The target is dynein light chain from Sphaeropleales.

Target sequence: MASGVELRKAVIKNADMSEEMQADAVDCATQALEKYNIEKDIAAYIKKEFDKKYNPTWHCIVGRNFGSYVTHETKHFIYFYLGQVAILLFKSG

Starting nanobody, numbered sequentially along the chain: QVQLVESGGGLVQAGGSLRLSCAASGSNFRLYGMGWYRQAPGKQRELVAAITPKGGAKYADSVKGRFTLSRDNAKNTVYLQMNSLKPEDTAVYYCNVLSDDDYWGQGTQVTVSS

Computed backbone of the complex, before any changes:
């Protein structure tokens, strides 16, 4: 593939999270999708990076078609698409 | 409503430099990636550089090492520094927000003469 640059569109569907942290989530997910093809590895990468930067305990779900219902700490929840991949990231612990 | 205003284009000799600016308004700019596209006459619009919300930049192979993309979230502005310009860089350059929105400005013309 020598044709050009690819960067996936972000669509934030629901967020209870500071703008700086939301920007970090989009950035982190972009890096994860560049490094990994398997959804569980993408989720692990994002969770681990957020645990490092924002303290444990984060949870991350990555997929294309899933339902979810979670309890999260106030200001520590985001649900977004990056391209066609849905990413749920929240802190609960 | 997103409004995008590109500026900084012009006529420059091969080997020269230009710095393009894109000012965005009416959006939550800092949450989204931004892209610079170009379109030469008779060609399809192509993405040449893109930048993540926190500043991670990627480039098309044809411009790597010559173009640098940066952003100033406080000013809602992205910048494309274009160095070592070649005649094949001649195009109208557009910026765009990498989100659901599909808004385009008028673009800014870059013409590189030999």
């Amino acid at each position: 593939m020598a044709s050009g640059v690819e960067l996936r569109k972000a669509v934030i569907k629901n967020a209870d999270m500071s703008e700086e942290m939301q920007a970090d989530a989009v950035d982190c997910a972009t890096q994860a999708l560049e490094k990994y093809n398997i959804e569980k590895d993408i989720a692990a990468y994002i969770k681990k990076e957020f645990d490092k930067k924002y303290n444990p305990t984060w949870h991350c779900i990555v997929g294309r078609n899933f339902g979810s219902y979670v309890t999260h700490e106030t200001k520590h929840f985001i649900y977004f698409y990056l391209g066609q991949v849905a990413i749920l990231l929240f802190k609960s612990g | 409503q997103v409004q995008l205003v590109e500026s900084g284009g012009g006529l420059v000799q091969a080997g020269g430099s230009l710095r393009l600016s894109c000012a965005a308004s009416g959006s939550n700019f800092r949450l989204y990636g931004m892209g610079w596209y170009r379109q030469a006459p008779g060609k399809q619009r192509e993405l040449v550089a893109a930048i993540t919300p926190k500043g991670g930049a990627k480039y098309a192979d044809s411009v790597k090492g010559r173009f640098t993309l940066s952003r100033d979230n406080a000013k809602n502005t992205v910048y494309l520094q274009m160095n070592s310009l070649k005649p094949e860089d001649t195009a109208v350059y557009y910026c765009n927000v990498l989100s659901d929105d599909d808004y385009w400005g008028q673009g800014t013309q870059v013409t590189v003469s030999s």

All structures and binding effects here come from computation, not measurement, and may be mistaken.

## Round 1

The binder changes T to R at position 52, K to N at 54 and D to I at 100. It ranks lower than the start, with no reliable pose. Originally, T52 in CDR2 hydrogen-bonds to target D27, K54 forms salt bridges with target E20 and D24, and D100 in CDR3 rests on target V11. Disturbing the contacts with this acidic helix may be costly.

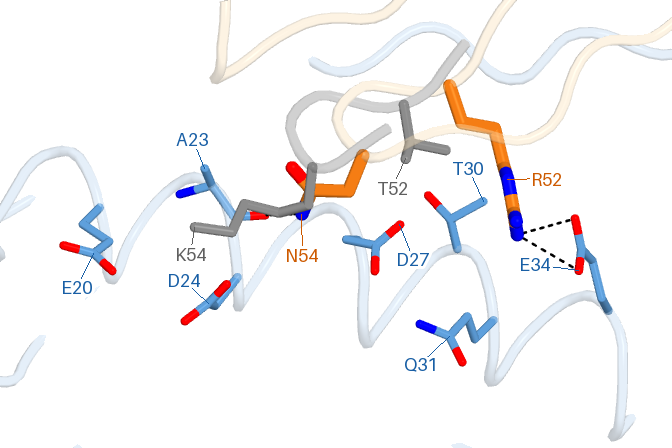
Positions 52 (T to R) and 54 (K to N) near target E20, D24 and D27, with old side chains gray, new ones orange and target residues blue. Dashes in these pictures mark polar contacts in a single prediction; a bond that most other predictions lack is treated as absent in the text.

## Round 2

L to G at position 31, with S to G at 99, is predicted to diminish binding. No dependable pose emerges. L31 in CDR1 lies against target I12, E19 and Q22, whereas S99 only grazes the target. Glycine removes that packing and may loosen both loops.

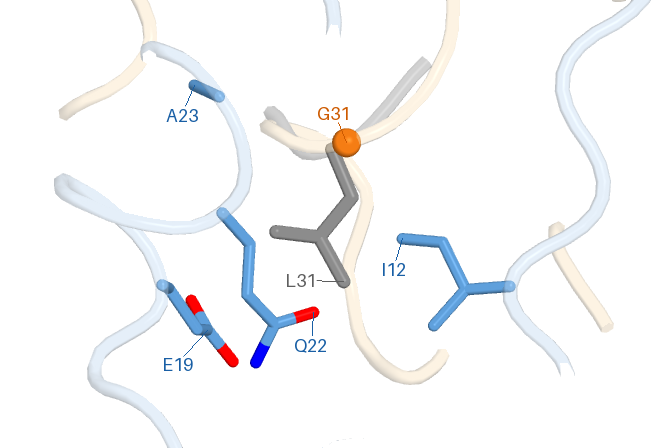
L to G at position 31, beside target I12, E19 and Q22.

## Round 3

P to Q at position 53 ranks lower and leaves the placement uncertain. P53 sits on target A23 and V26. This nonpolar helix surface probably suits a compact, rigid ring better than a flexible amide.

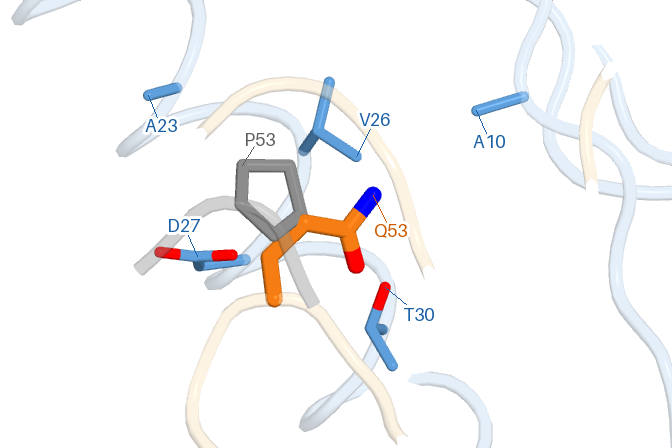
P to Q at position 53, near target A23 and V26.

## Round 4

CDR1 takes N to E at position 28, L to R at 31 and Y to I at 32. Predicted binding diminishes, and the pose is unresolved. N28 hydrogen-bonds to target E19, which glutamate could repel. The other mutations alter packing on target I12 and A10, so blame cannot be assigned.

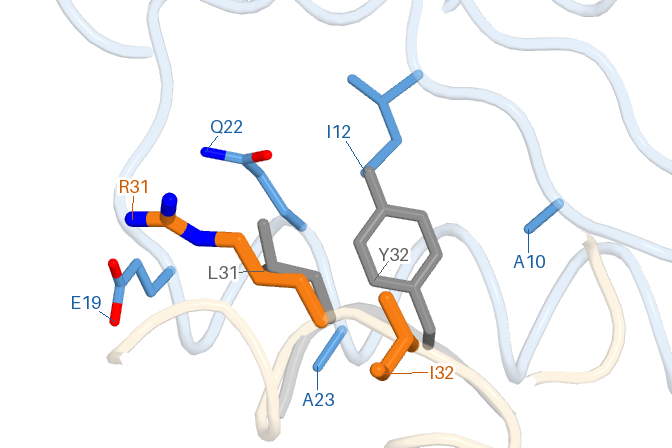
L to R at position 31 and Y to I at 32, overlaid on the earlier pose near target A10 and I12.

## Round 5

With R to F at position 30, Y to M at 32 and P to Y at 53, the design ranks lower. It has no trustworthy pose. R30 only brushes the target helix, so losing Y32 from target A10 or P53 from target A23 and V26 seems more consequential.

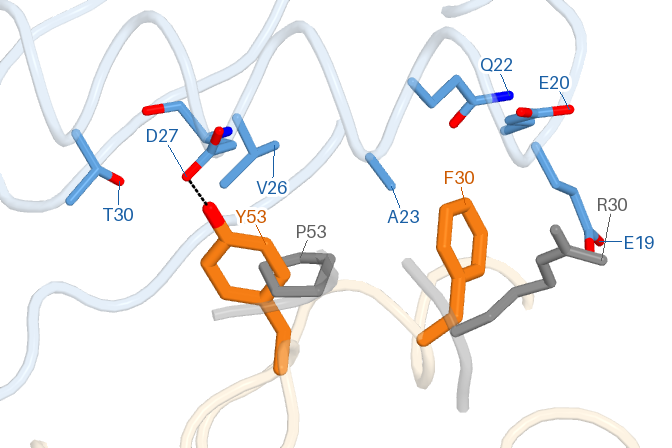
R to F at position 30 and P to Y at 53, along target E19, A23 and V26.

## Round 6

N to G at position 28 is predicted to diminish binding. The binder's position becomes uncertain. Glycine cannot make the side-chain hydrogen bond to target E19, and its flexibility may also unsettle CDR1.

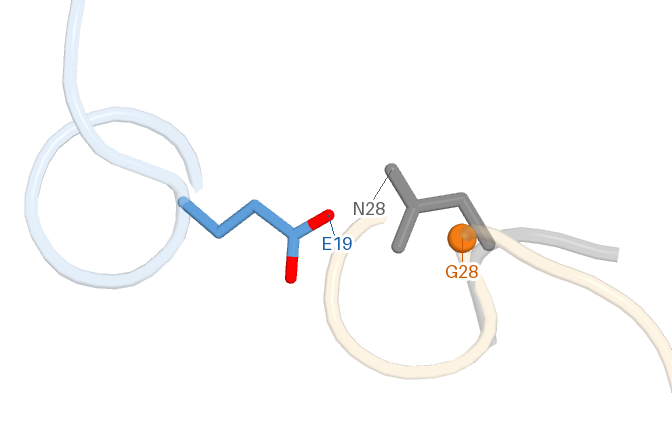
N to G at position 28, beside target E19.

## Round 7

L to Y at position 98 is predicted to boost binding, and becomes the running best. This CDR3 residue keeps its backbone hydrogen bond to target A10, while its packing shifts from target L7 and K9 to E6 and L7. Framework Y37 gains a hydrogen bond to target E6, framework L47 packs there too, and binder R30 forms a salt bridge with target E20. The broad ring may help seat the target's N-terminal loop against the framework.

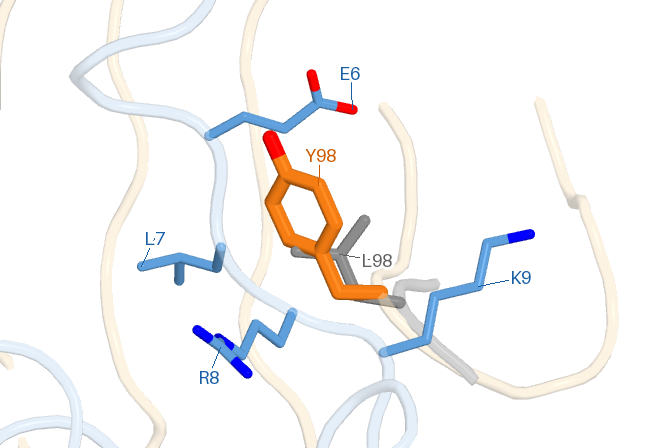
L to Y at position 98, beside target E6, L7 and K9.

## Round 8

Y to A at position 32 and T to D at 52 together rank far below the running best. No convincing pose remains. Alanine removes the ring covering target A10, and aspartate likely puts negative charge beside target D27, where threonine offered a hydrogen bond.

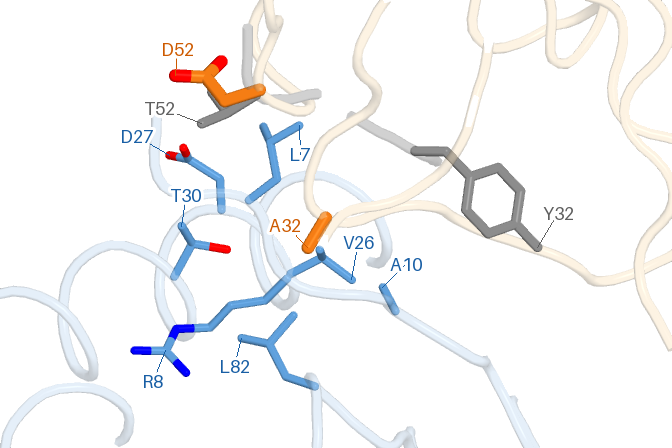
Y to A at position 32 and T to D at 52, near target L7, A10 and D27.

## Round 9

N to S at position 28, with L to I at 31, ranks higher, and both carry forward. In the previous running best, L31 touches target E19, Q22 and A23; I31 also reaches I12. S28 gives up the hydrogen bond to target E19, and binder R30 and K54 lose their salt bridges to target E20. Better nonpolar fit may outweigh these losses, though neither mutation is tested alone.

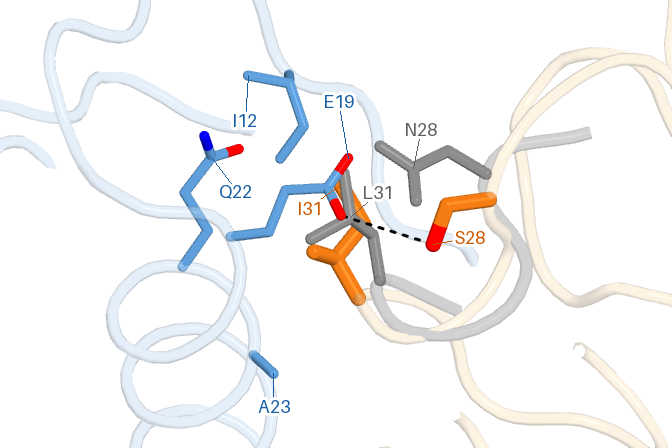
N to S at position 28 and L to I at 31, near target I12, E19 and Q22.

## Round 10

K to L at position 54 and S to N at 99 are predicted to diminish binding sharply. The model cannot settle on a pose. Leucine forfeits the salt bridge to target D24, while S99 has only glancing contact with target K9 and A10. Either mutation could be responsible.

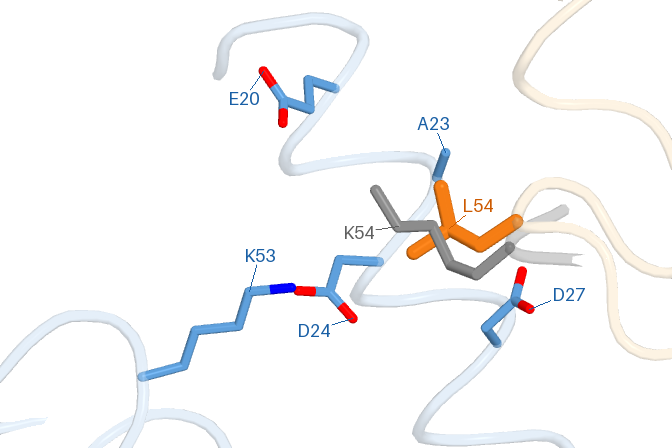
K to L at position 54, near target D24, D27 and K53.

## Round 11

K to L at position 54 now accompanies G to S at 56 and D to E at 100. This combination ranks higher and becomes the running best. L54 retains the packing on target A23, D24 and D27 and the backbone hydrogen bond to D27. The salt bridge goes, but so does a possible repulsion from target K53. Position 56 still makes no steady contact, and E100 stays on target V11. Leucine is evidently tolerated here, casting suspicion on N99 in round 10.

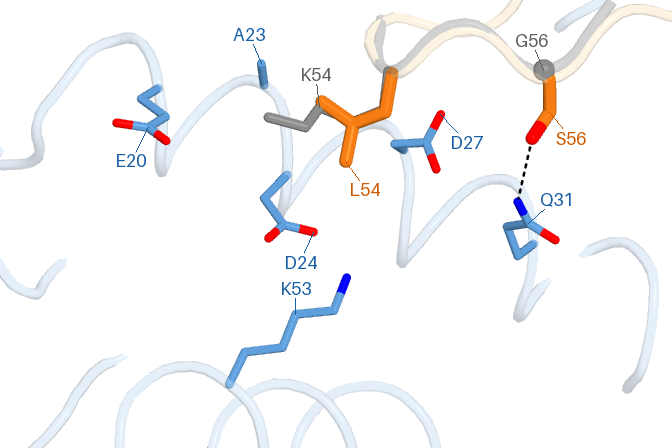
K to L at position 54 and G to S at 56, near target D24, D27 and K53.

## Round 12

CDR2 receives T to P at position 52, L to G at 54 and S to D at 56. The result ranks much lower. P52 still touches target L7 but loses the hydrogen bond to target D27. G54 keeps its backbone bond to D27 and G55 adds another, yet the packing from position 54 disappears; D56 makes no lasting contact. Backbone bonds apparently cannot replace the lost side-chain interactions.

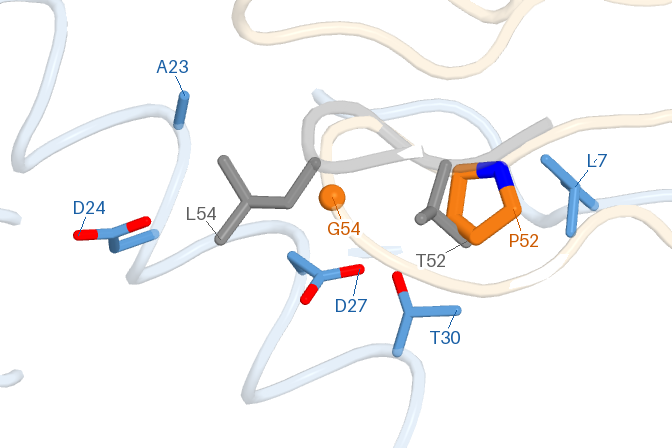
T to P at position 52 and L to G at 54, near target L7, A23 and D27.

## Round 13

Predicted binding diminishes greatly with R to L at position 30, Y to R at 59 and Y to Q at 98. L30 adds contact with target A23, and R59 merely skims the target. Q98 still meets target L7 and A10 but leaves E6, which also loses its hydrogen bond from binder Y37. Binder Y37 and L47 now touch target L7, while T52 leaves it. This partial reversal of round 7 plausibly explains the drop.

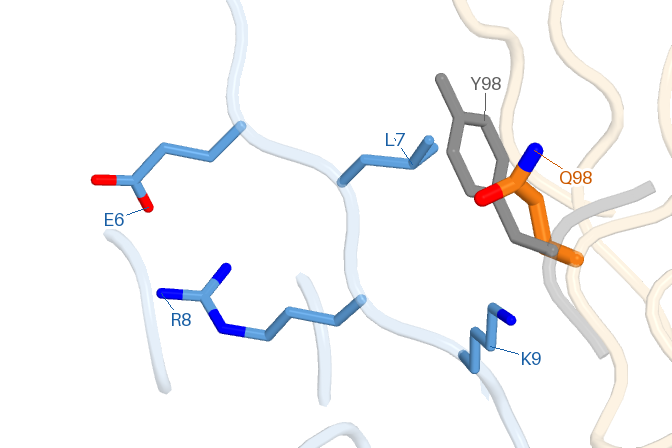
Y to Q at position 98, beside target E6 and L7.

## Round 14

I to L at position 31, plus P to V at 53, ranks far lower and yields no credible pose. Leucine worked at 31 in earlier designs, making the loss of proline from target A23, V26 and D27 the stronger suspect.

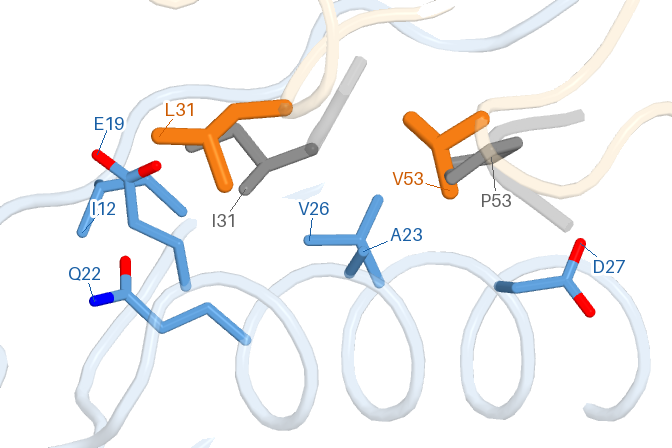
I to L at position 31 and P to V at 53, near target I12, A23 and V26.

## Round 15

R to W at position 30, L to H at 54 and S to W at 99 are predicted to diminish binding severely. The docking is uncertain. R30 and L54 lie against the target helix, and S99 skirts target K9 and A10; bulky rings might crowd any of these sites.

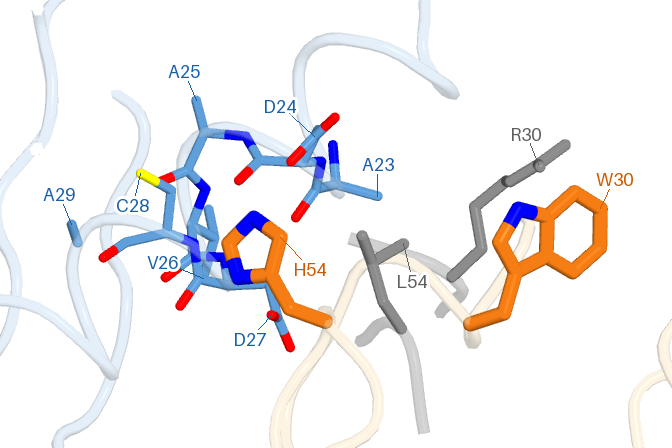
R to W at position 30 and L to H at 54, overlaid on the earlier pose near target A23, D24 and D27.

## Round 16

Combining P to Y at position 53, L to H at 54 and S to G at 99 gives a much lower rank. No firm pose is found. Two aromatic rings replace the residues covering target A23 through D27, perhaps fitting poorly, though glycine could also loosen CDR3.

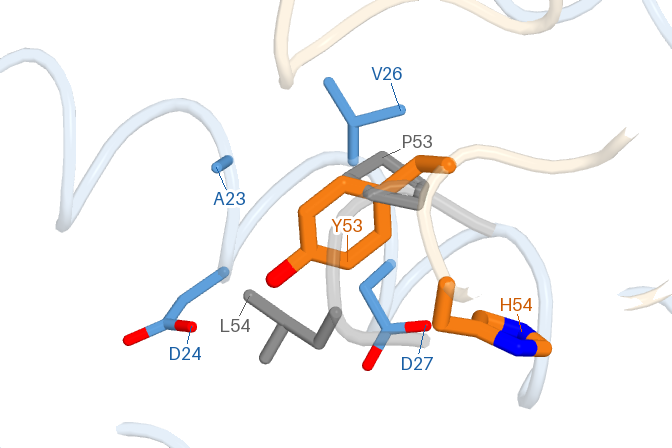
P to Y at position 53 and L to H at 54, beside target A23, V26 and D27.

## Round 17

The mutations are S to Y at position 28, I to V at 51 and Y to N at 98. They rank far lower, without a clear pose. S28 and I51 scarcely meet the target, so removing the ring from target E6 and L7 is the likeliest cause.

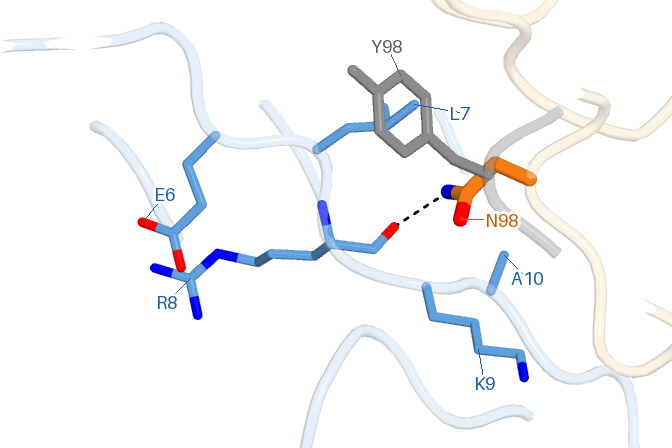
Y to N at position 98, near target E6, L7 and A10.

## Round 18

I to T at position 51, T to I at 52 and L to W at 54 are predicted to diminish binding markedly. The pose is again doubtful. Isoleucine lacks the hydroxyl that T52 offers target D27, and tryptophan may be too large for the spot L54 occupies.

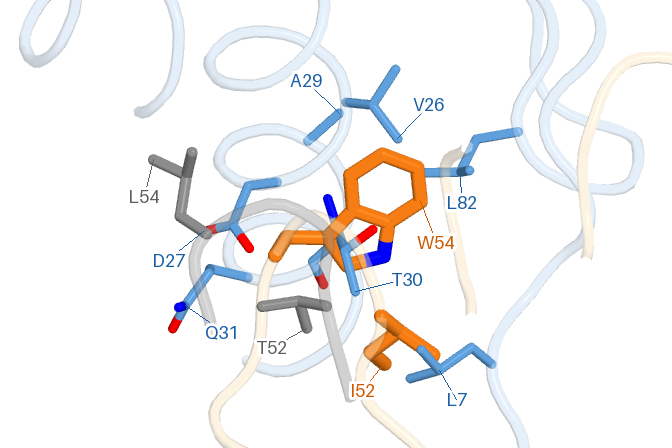
T to I at position 52 and L to W at 54, overlaid on the earlier pose near target L7 and D27.

## What the predictions favor

The overall best comes from round 11 and carries the mutations of rounds 7, 9 and 11. It ranks far above the start, with moderate confidence in its predicted interface.

Final sequence: QVQLVESGGGLVQAGGSLRLSCAASGSSFRIYGMGWYRQAPGKQRELVAAITPLGSAKYADSVKGRFTLSRDNAKNTVYLQMNSLKPEDTAVYYCNVYSEDDYWGQGTQVTVSS

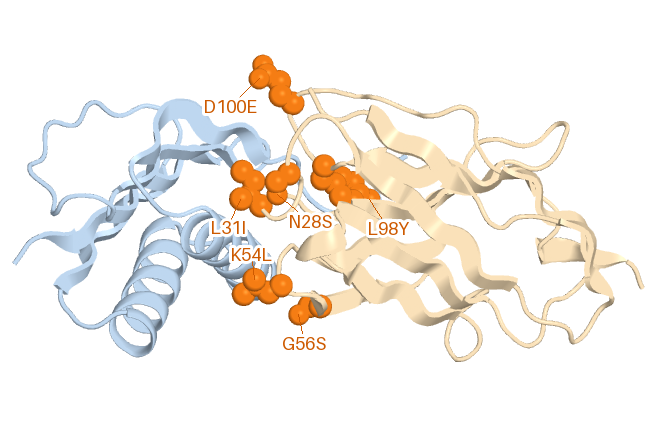
The final complex, with the target pale blue, the binder pale orange and side chains changed from the start as orange spheres.

Along the target's acidic helix, the predictions favor modest nonpolar side chains: binder I31 reaching target I12 and Q22, P53 on target A23 and V26, and L54 across target A23, D24 and D27. Target D27 also takes a hydrogen bond from the small hydroxyl side chain of binder T52. Salt bridges to target E20 and D24 appear dispensable, while binder K58 keeps one with target E34.

At the target's N-terminal loop and adjoining strand, the predictions favor aromatics: binder Y98 on target E6 and L7, supported by framework Y37 and L47, and binder Y32 on target A10.

They argue against replacing P53, glycine at 28, and small polar residues at 98. On evidence from combined mutations only, they also discourage changing Y32, T52 or S99, or placing aromatic rings at 54.